Designing a nanobody against a Rhododendron S-protein homolog

The target is an S-protein homolog from Rhododendron: MSYHTNHVLLLALTLMAMHQSPVAKSVTLAIGSVFIFNQVPGPLNIHCQSDHKDFGPRTLPPFDVLEWNVSIVIGKTEVYSCDMSSGNLHGRFDLFDSRTDWNTERCGIKNFDCSWKVAEDGVFLFSAKKGDYVVQYPWSK

The starting nanobody, numbered sequentially rather than by an antibody scheme: QVQLVESGGGLVQAGGSLRLSCAASGFEYPPIIAAWYRQAPGKEREWVAAIDVKSGSTKYADSVKGRFTISRDNAKNTVYLQMNSLKPEDTAVYYCYVFGARAYWGQGTQVTVSA

Predicted complex (target, then binder):
Amino acid sequence: MSYHTNHVLLLALTLMAMHQSPVAKSVTLAIGSVFIFNQVPGPLNIHCQSDHKDFGPRTLPPFDVLEWNVSIVIGKTEVYSCDMSSGNLHGRFDLFDSRTDWNTERCGIKNFDCSWKVAEDGVFLFSAKKGDYVVQYPWSK
Amino acid sequence: QVQLVESGGGLVQAGGSLRLSCAASGFEYPPIIAAWYRQAPGKEREWVAAIDVKSGSTKYADSVKGRFTISRDNAKNTVYLQMNSLKPEDTAVYYCYVFGARAYWGQGTQVTVSA
């Protein structure tokens, strides 16, 4: 009986085990969070969704936050759009776009999250460069 | 690294009082809101009270108005929740929350109000 035959069988079983292992086929480039903070004086009606995820309609009281995790994955595009209203204020805004927001210029997903502040005078995004919130969208007329 | 440490929870009889504290440290950017949330067993987490760090303006959930008072000591970076006239339905884990460049959450402190 050849030791070579036993070696080949052992290698085949090892390779089959490694082939069956749940090795991730997707590569995650960055992980972060989206935060949406309500700074309007009344309740904020909000409905955020992408092609793959729908959070459903929510109502945020003043000072409340909606948050979720996001990942930048090779070969995947993800855009979250949110419908918002409070009293006469309304609009639909893109608050995360995996193609543009994972670097530090709009959202700092590596070291900084996409942090949105929703106020009476607009929709603001935190800028680490300025150390403060900067208006990104006006409300719809 | 940001740390939020709650204290002051415990067991108290209905009608009693407790004062919660949340000591905050490690912020790279100044916070804009500090708040308390609570979560009762089997329920969703709910907002309780908030204070604007600069103005001192406060807001309360209807269920706690007139009974709870949020305050902040800026020199100590500490936010407080004074809870008076406690009811069994106030039983929950209370979480400190701070929003600034992002949201930060404390570990929670248990409050139990016996009938």

Every structure and outcome here is a computed prediction, not a laboratory measurement.

Is Y29R, in the binder's CDR1 loop, predicted to improve on the starting design? No, it does far worse. Tyrosine rests against the target's F126 and G131, while arginine keeps only G131. A flexible, charged side chain is probably a poor partner for the phenylalanine ring.

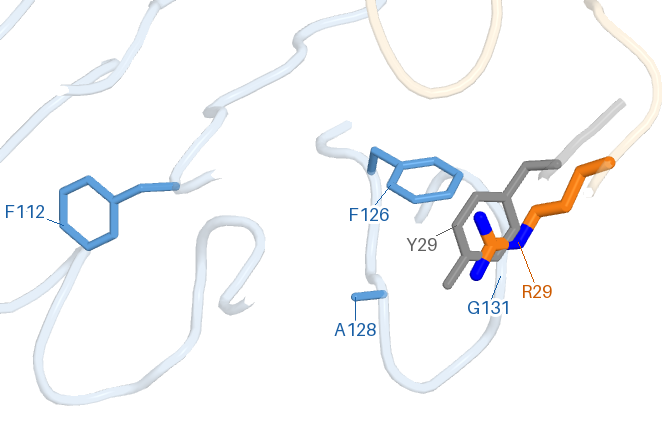
Y29R beside target F126 and G131, with the old side chain gray, the new one orange and target residues blue. Each close-up shows one of several predicted models, with close polar atoms joined by dashes; the text goes by what most predictions agree on, which may be fewer bonds.

How does Y29F change predicted affinity? It leaves it about the same, so the starting design stays. Phenylalanine keeps both contacts, with target F126 and G131, suggesting that the ring matters and the hydroxyl is dispensable.

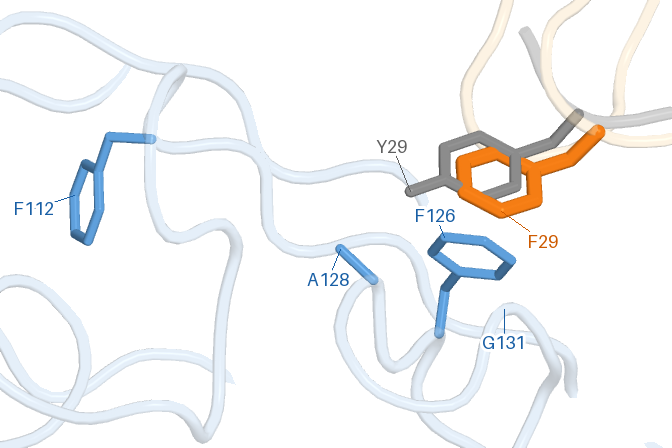
Y29F beside target F126 and G131.

Weaker or stronger in the model: the binder with Y97F, F99P and R102F in CDR3? Much weaker. F97 extends from target V65 to F35 and F37, but P99 loses target Y133, and F102 gives up target F35 and the salt bridge to D113. The whole binder shifts, and no single substitution can be blamed.

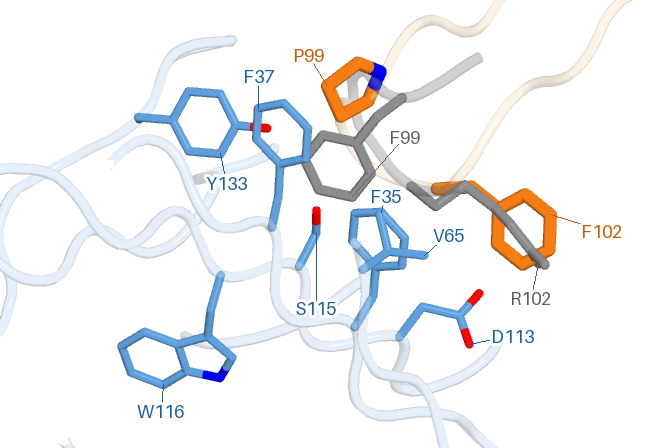
F99P and R102F near target F35, F37, D113 and Y133.

Would a variant with A34M in CDR1 and G100Q and A101L in CDR3 be expected to bind less well? No, better, and it becomes the best design so far. Leucine keeps alanine's contact with target F126 and backbone hydrogen bond to S115, adds packing against I109 and S115, and takes over the backbone bond to Y133 from position 100. Q100 only grazes the target, and M34 makes no lasting contact. Leucine plausibly fills a hydrophobic patch, though the three substitutions share the credit.

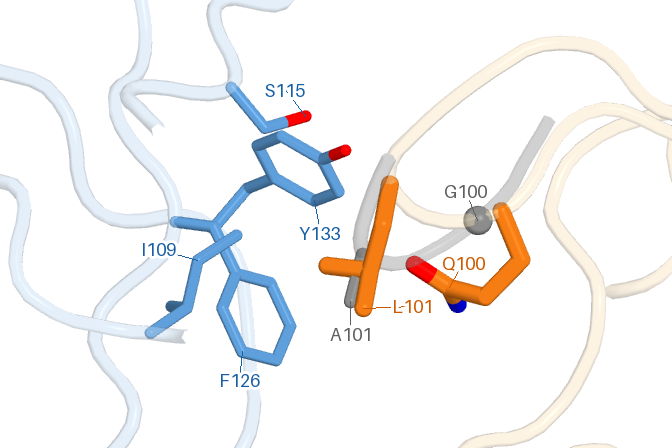
A101L and G100Q near target I109, S115, F126 and Y133.

Is predicted binding lower or higher after F99I, Q100W and R102I in CDR3? Far lower. Binder F99 had been lying against target F37 and V65, and R102 against F35. The model cannot place this variant reliably, so there are no new contacts to explain the loss.

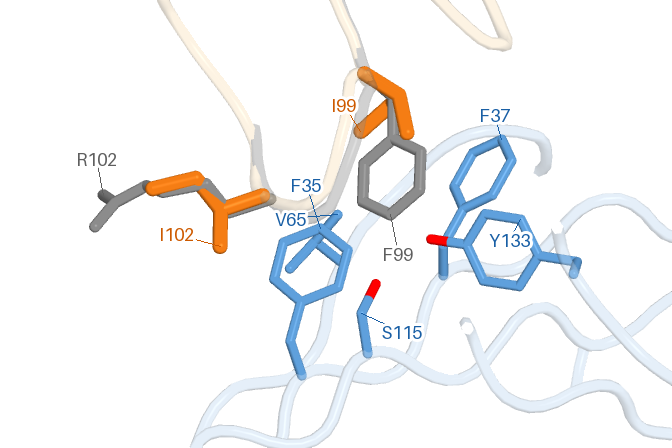
F99I and R102I near target F35, F37 and V65.

Do I32F, A50I and R102L, one in each CDR, hurt or help predicted binding? They hurt greatly. The original residues touch target Y133, F63 and F35, respectively. Larger side chains at 32 and 50 might crowd the interface, but the variant's placement is too uncertain to tell.

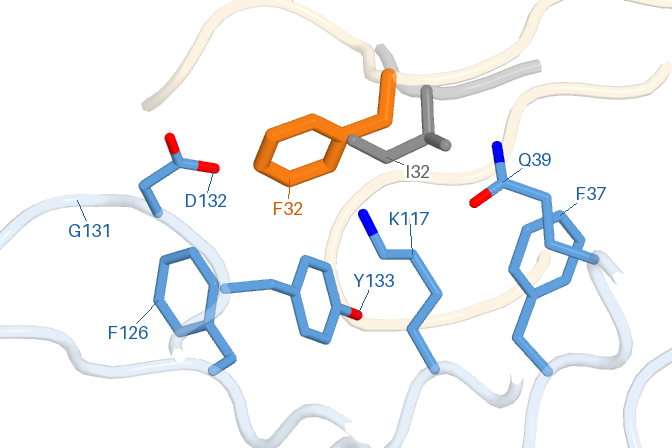
I32F near target F126 and Y133.

Is it correct that F99L, Q100L and L101P in CDR3 are predicted to outperform the best design so far? No, they fall far short. L99 holds target F37 but loses V65, and L100 has no stable contact. P101 packs much as leucine did but loses the backbone bond to target Y133, consistent with proline having no amide hydrogen to donate.

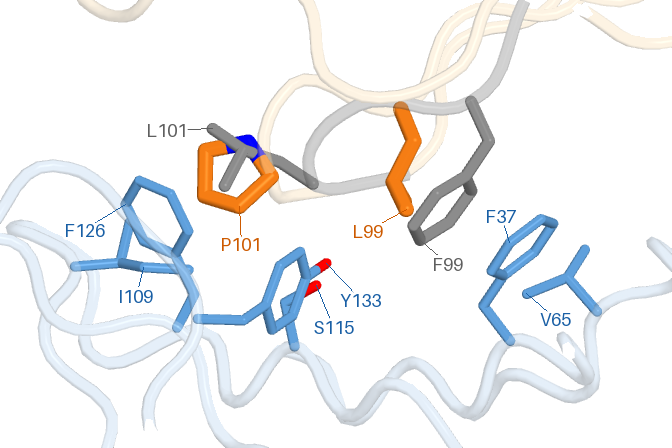
L101P and F99L near target F37, V65, S115 and Y133.

What does A103P in CDR3 do to computed affinity? It raises it, and the substitution is kept. Alanine only brushed target V65, whereas proline sits against both F35 and V65. Its nonpolar ring suits these hydrophobic strand residues and may also stiffen the loop.

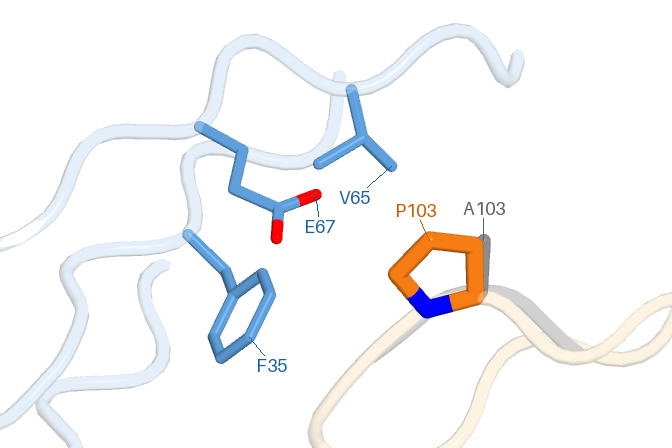
A103P beside target F35 and V65.

Is the binder with Y29V modelled as weaker or stronger? Weaker. Valine loses tyrosine's contacts with target F126 and G131, and binder L101 trades its backbone bond to target Y133 for packing. Valine seems too short to span the gap.

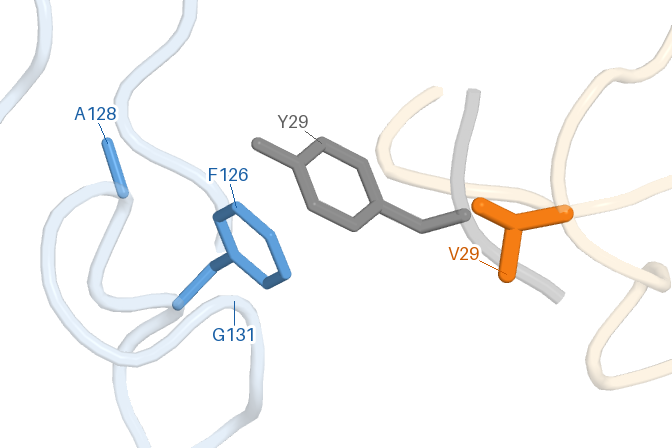
Y29V near target F126 and G131.

Would Y29M be expected to bind less well than the best design so far? Yes, less well. Methionine reaches target F126 but not G131, and binder L101 again loses its bond to target Y133. Only the aromatic residues tried at 29 cover both F126 and G131, which suggests that a flat shape matters as well as hydrophobicity.

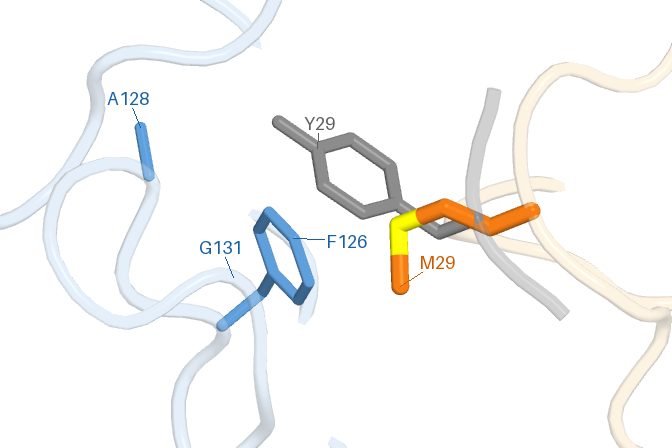
Y29M near target F126 and G131.

Is computed binding lower or higher after I33V in CDR1? Higher, and this variant becomes the best design so far. Valine keeps isoleucine's contacts with target F37 and F63 and adds Q39. Elsewhere, binder Y37 gains a hydrogen bond to the backbone of target F63, while binder W47 and K59 pick up target P62 and F63, respectively. One carbon fewer may let the surfaces settle together.

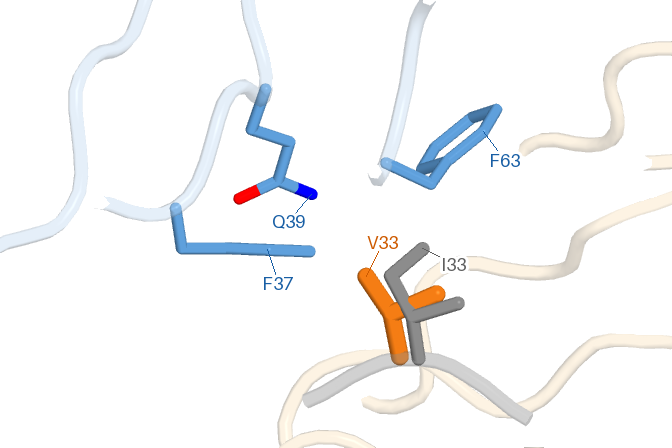
I33V beside target F37, Q39 and F63.

Does combining the reversal V33I with Y97L and F99M in CDR3 hurt or help in the model? It hurts greatly. I33 touches the same target residues as valine. L97, however, loses tyrosine's packing on target F37 and hydrogen bond to the F63 backbone, and M99 loses target V65. Removing two aromatic rings is a plausible cause, though neither substitution is isolated.

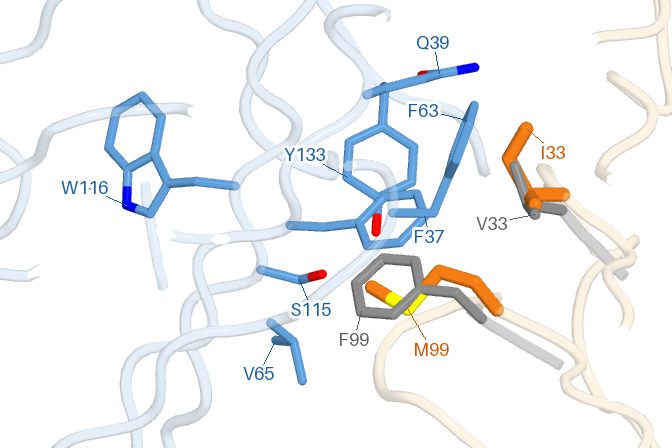
V33I and F99M near target F37, Q39, F63 and V65.

Is it correct to expect F99Y to outperform the best design so far? No, it is predicted to do far worse. Tyrosine keeps target F37 and V65 and adds a hydrogen bond to S115, while binder V33 loses target Q39 and binder W47 loses target P62. These contacts hardly explain so large a drop; perhaps accommodating the hydroxyl costs more than its bond returns.

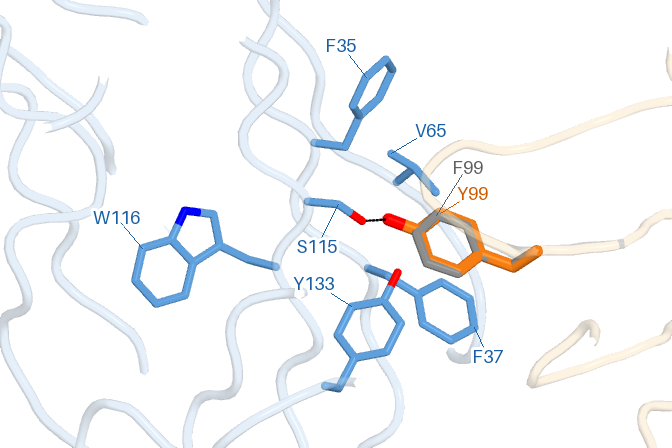
F99Y near target F37, V65 and S115.

How do I32F and V33M in CDR1, with Y97M in CDR3, change predicted affinity? They lower it sharply. F32 adds target F126 to its contact with Y133, but M33 loses target Q39. M97 gives up target F37 and the hydrogen bond to the F63 backbone, a bond that needs a donor such as tyrosine's hydroxyl. The individual effects cannot be separated.

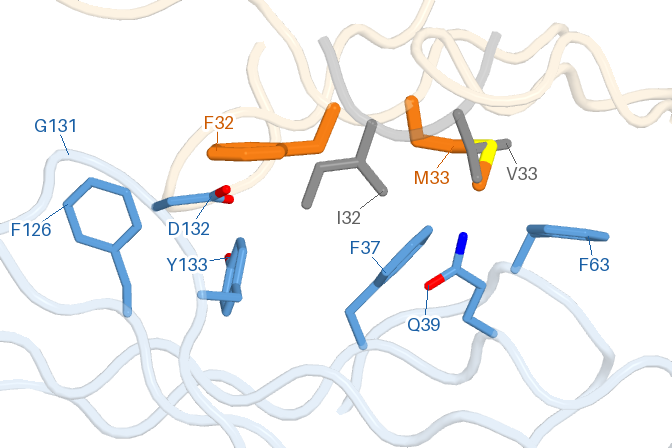
V33M and I32F near target F37, Q39, F126 and Y133.

Weaker or stronger, by prediction: the binder with Q100K? Much weaker. Glutamine just skims target F126 and Y133, lysine makes no persistent contact, and binder V33 loses target Q39. Such small changes leave the result largely unexplained, though a positive charge may be unwelcome here.

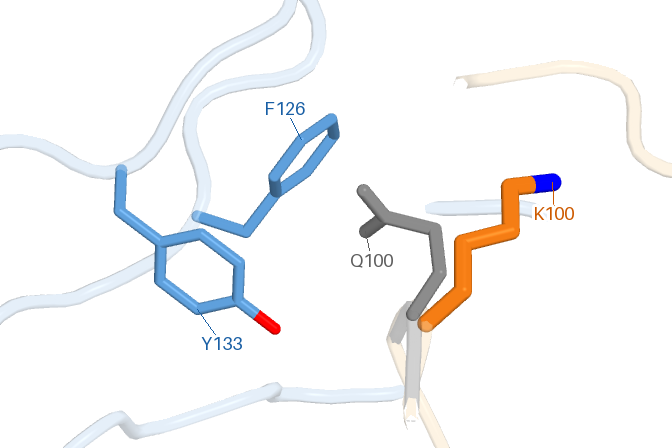
Q100K near target F126 and Y133.

Would the variant with F99R, L101T and P103W in CDR3 be modelled as binding less well? Yes, far less well. R99 exchanges target V65 for hydrogen bonds to Q39 and Y133, and T101 loses the backbone bond to Y133. W103 adds target F37 and E67 to proline's contacts, but binder D52 and Y97 lose their hydrogen bonds to target Q39 and F63. The new contacts apparently do not make up for those displaced.

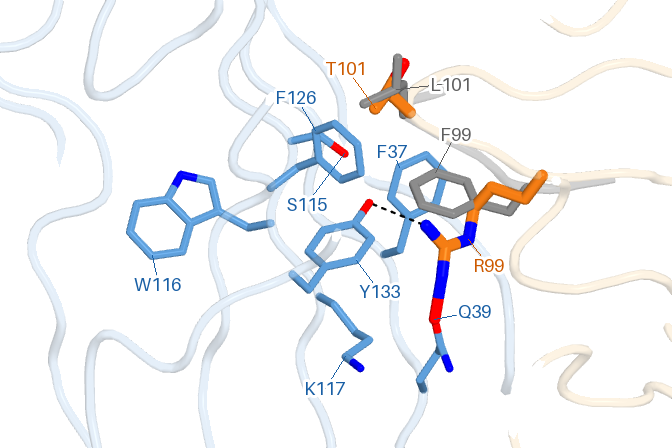
F99R and L101T near target F37, Q39, S115 and Y133.

Is predicted binding lower or higher after F99K? Far lower. Lysine keeps target F37 and hydrogen-bonds to Y133 but loses V65, and binder V33, Y37 and W47 each lose a contact. As with tyrosine, a new hydrogen bond brings no benefit, suggesting that this spot prefers a wholly nonpolar ring.

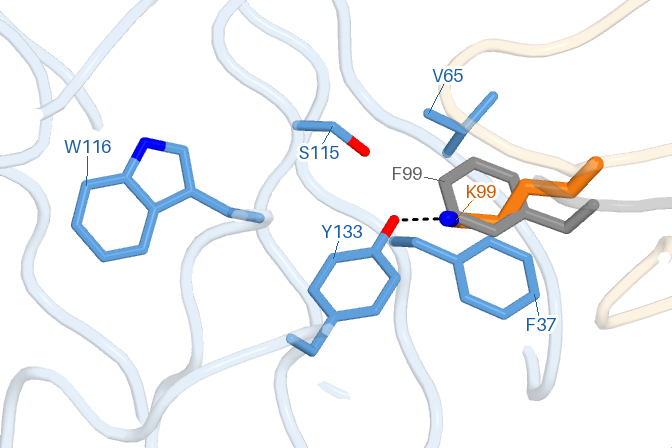
F99K near target F37, V65 and Y133.

The best design overall carries I33V, A34M, G100Q, A101L and A103P. It is predicted to bind far better than the start, with a confidently modelled interface: QVQLVESGGGLVQAGGSLRLSCAASGFEYPPIVMAWYRQAPGKEREWVAAIDVKSGSTKYADSVKGRFTISRDNAKNTVYLQMNSLKPEDTAVYYCYVFQLRPYWGQGTQVTVSA

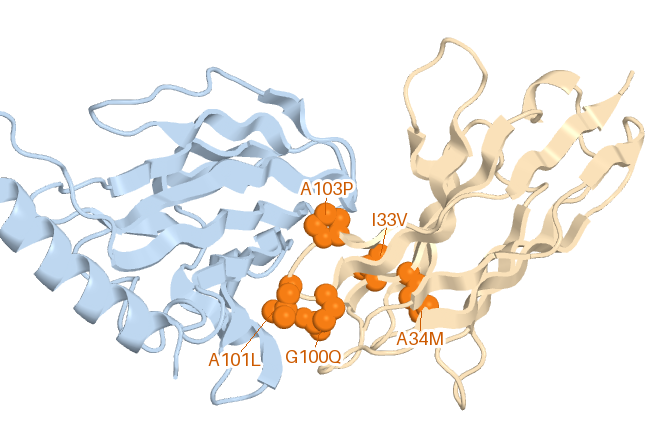
The final complex, with the target pale blue, the binder pale orange and the changed side chains as orange spheres.

What, then, does this target want? The predictions favor closely fitted nonpolar side chains over its aromatic-rich strands. On the binder, that means tyrosine or phenylalanine at 29 against target F126 and G131, a compact valine at 33 against F37, Q39 and F63, phenylalanine at 99 against F37 and V65, and proline at 103 against F35 and V65. Leucine at 101, tested only alongside other substitutions, covers target F126 while its backbone bonds to S115 and Y133.

Around these, the favored design keeps binder Y37 and Y97 hydrogen-bonded to the backbone of target F63, and binder D52 to target Q39. Binder W47, A50 and K59 surround target F63, while binder I32 meets target Y133 and binder R102 meets target F35.

The predictions argue against losing the ring at 29, placing lysine at 100, or replacing binder F99, even with tyrosine. Replacements at 32, 50, 97 and 102 also fared badly, but only in combinations, so the case against them is less certain.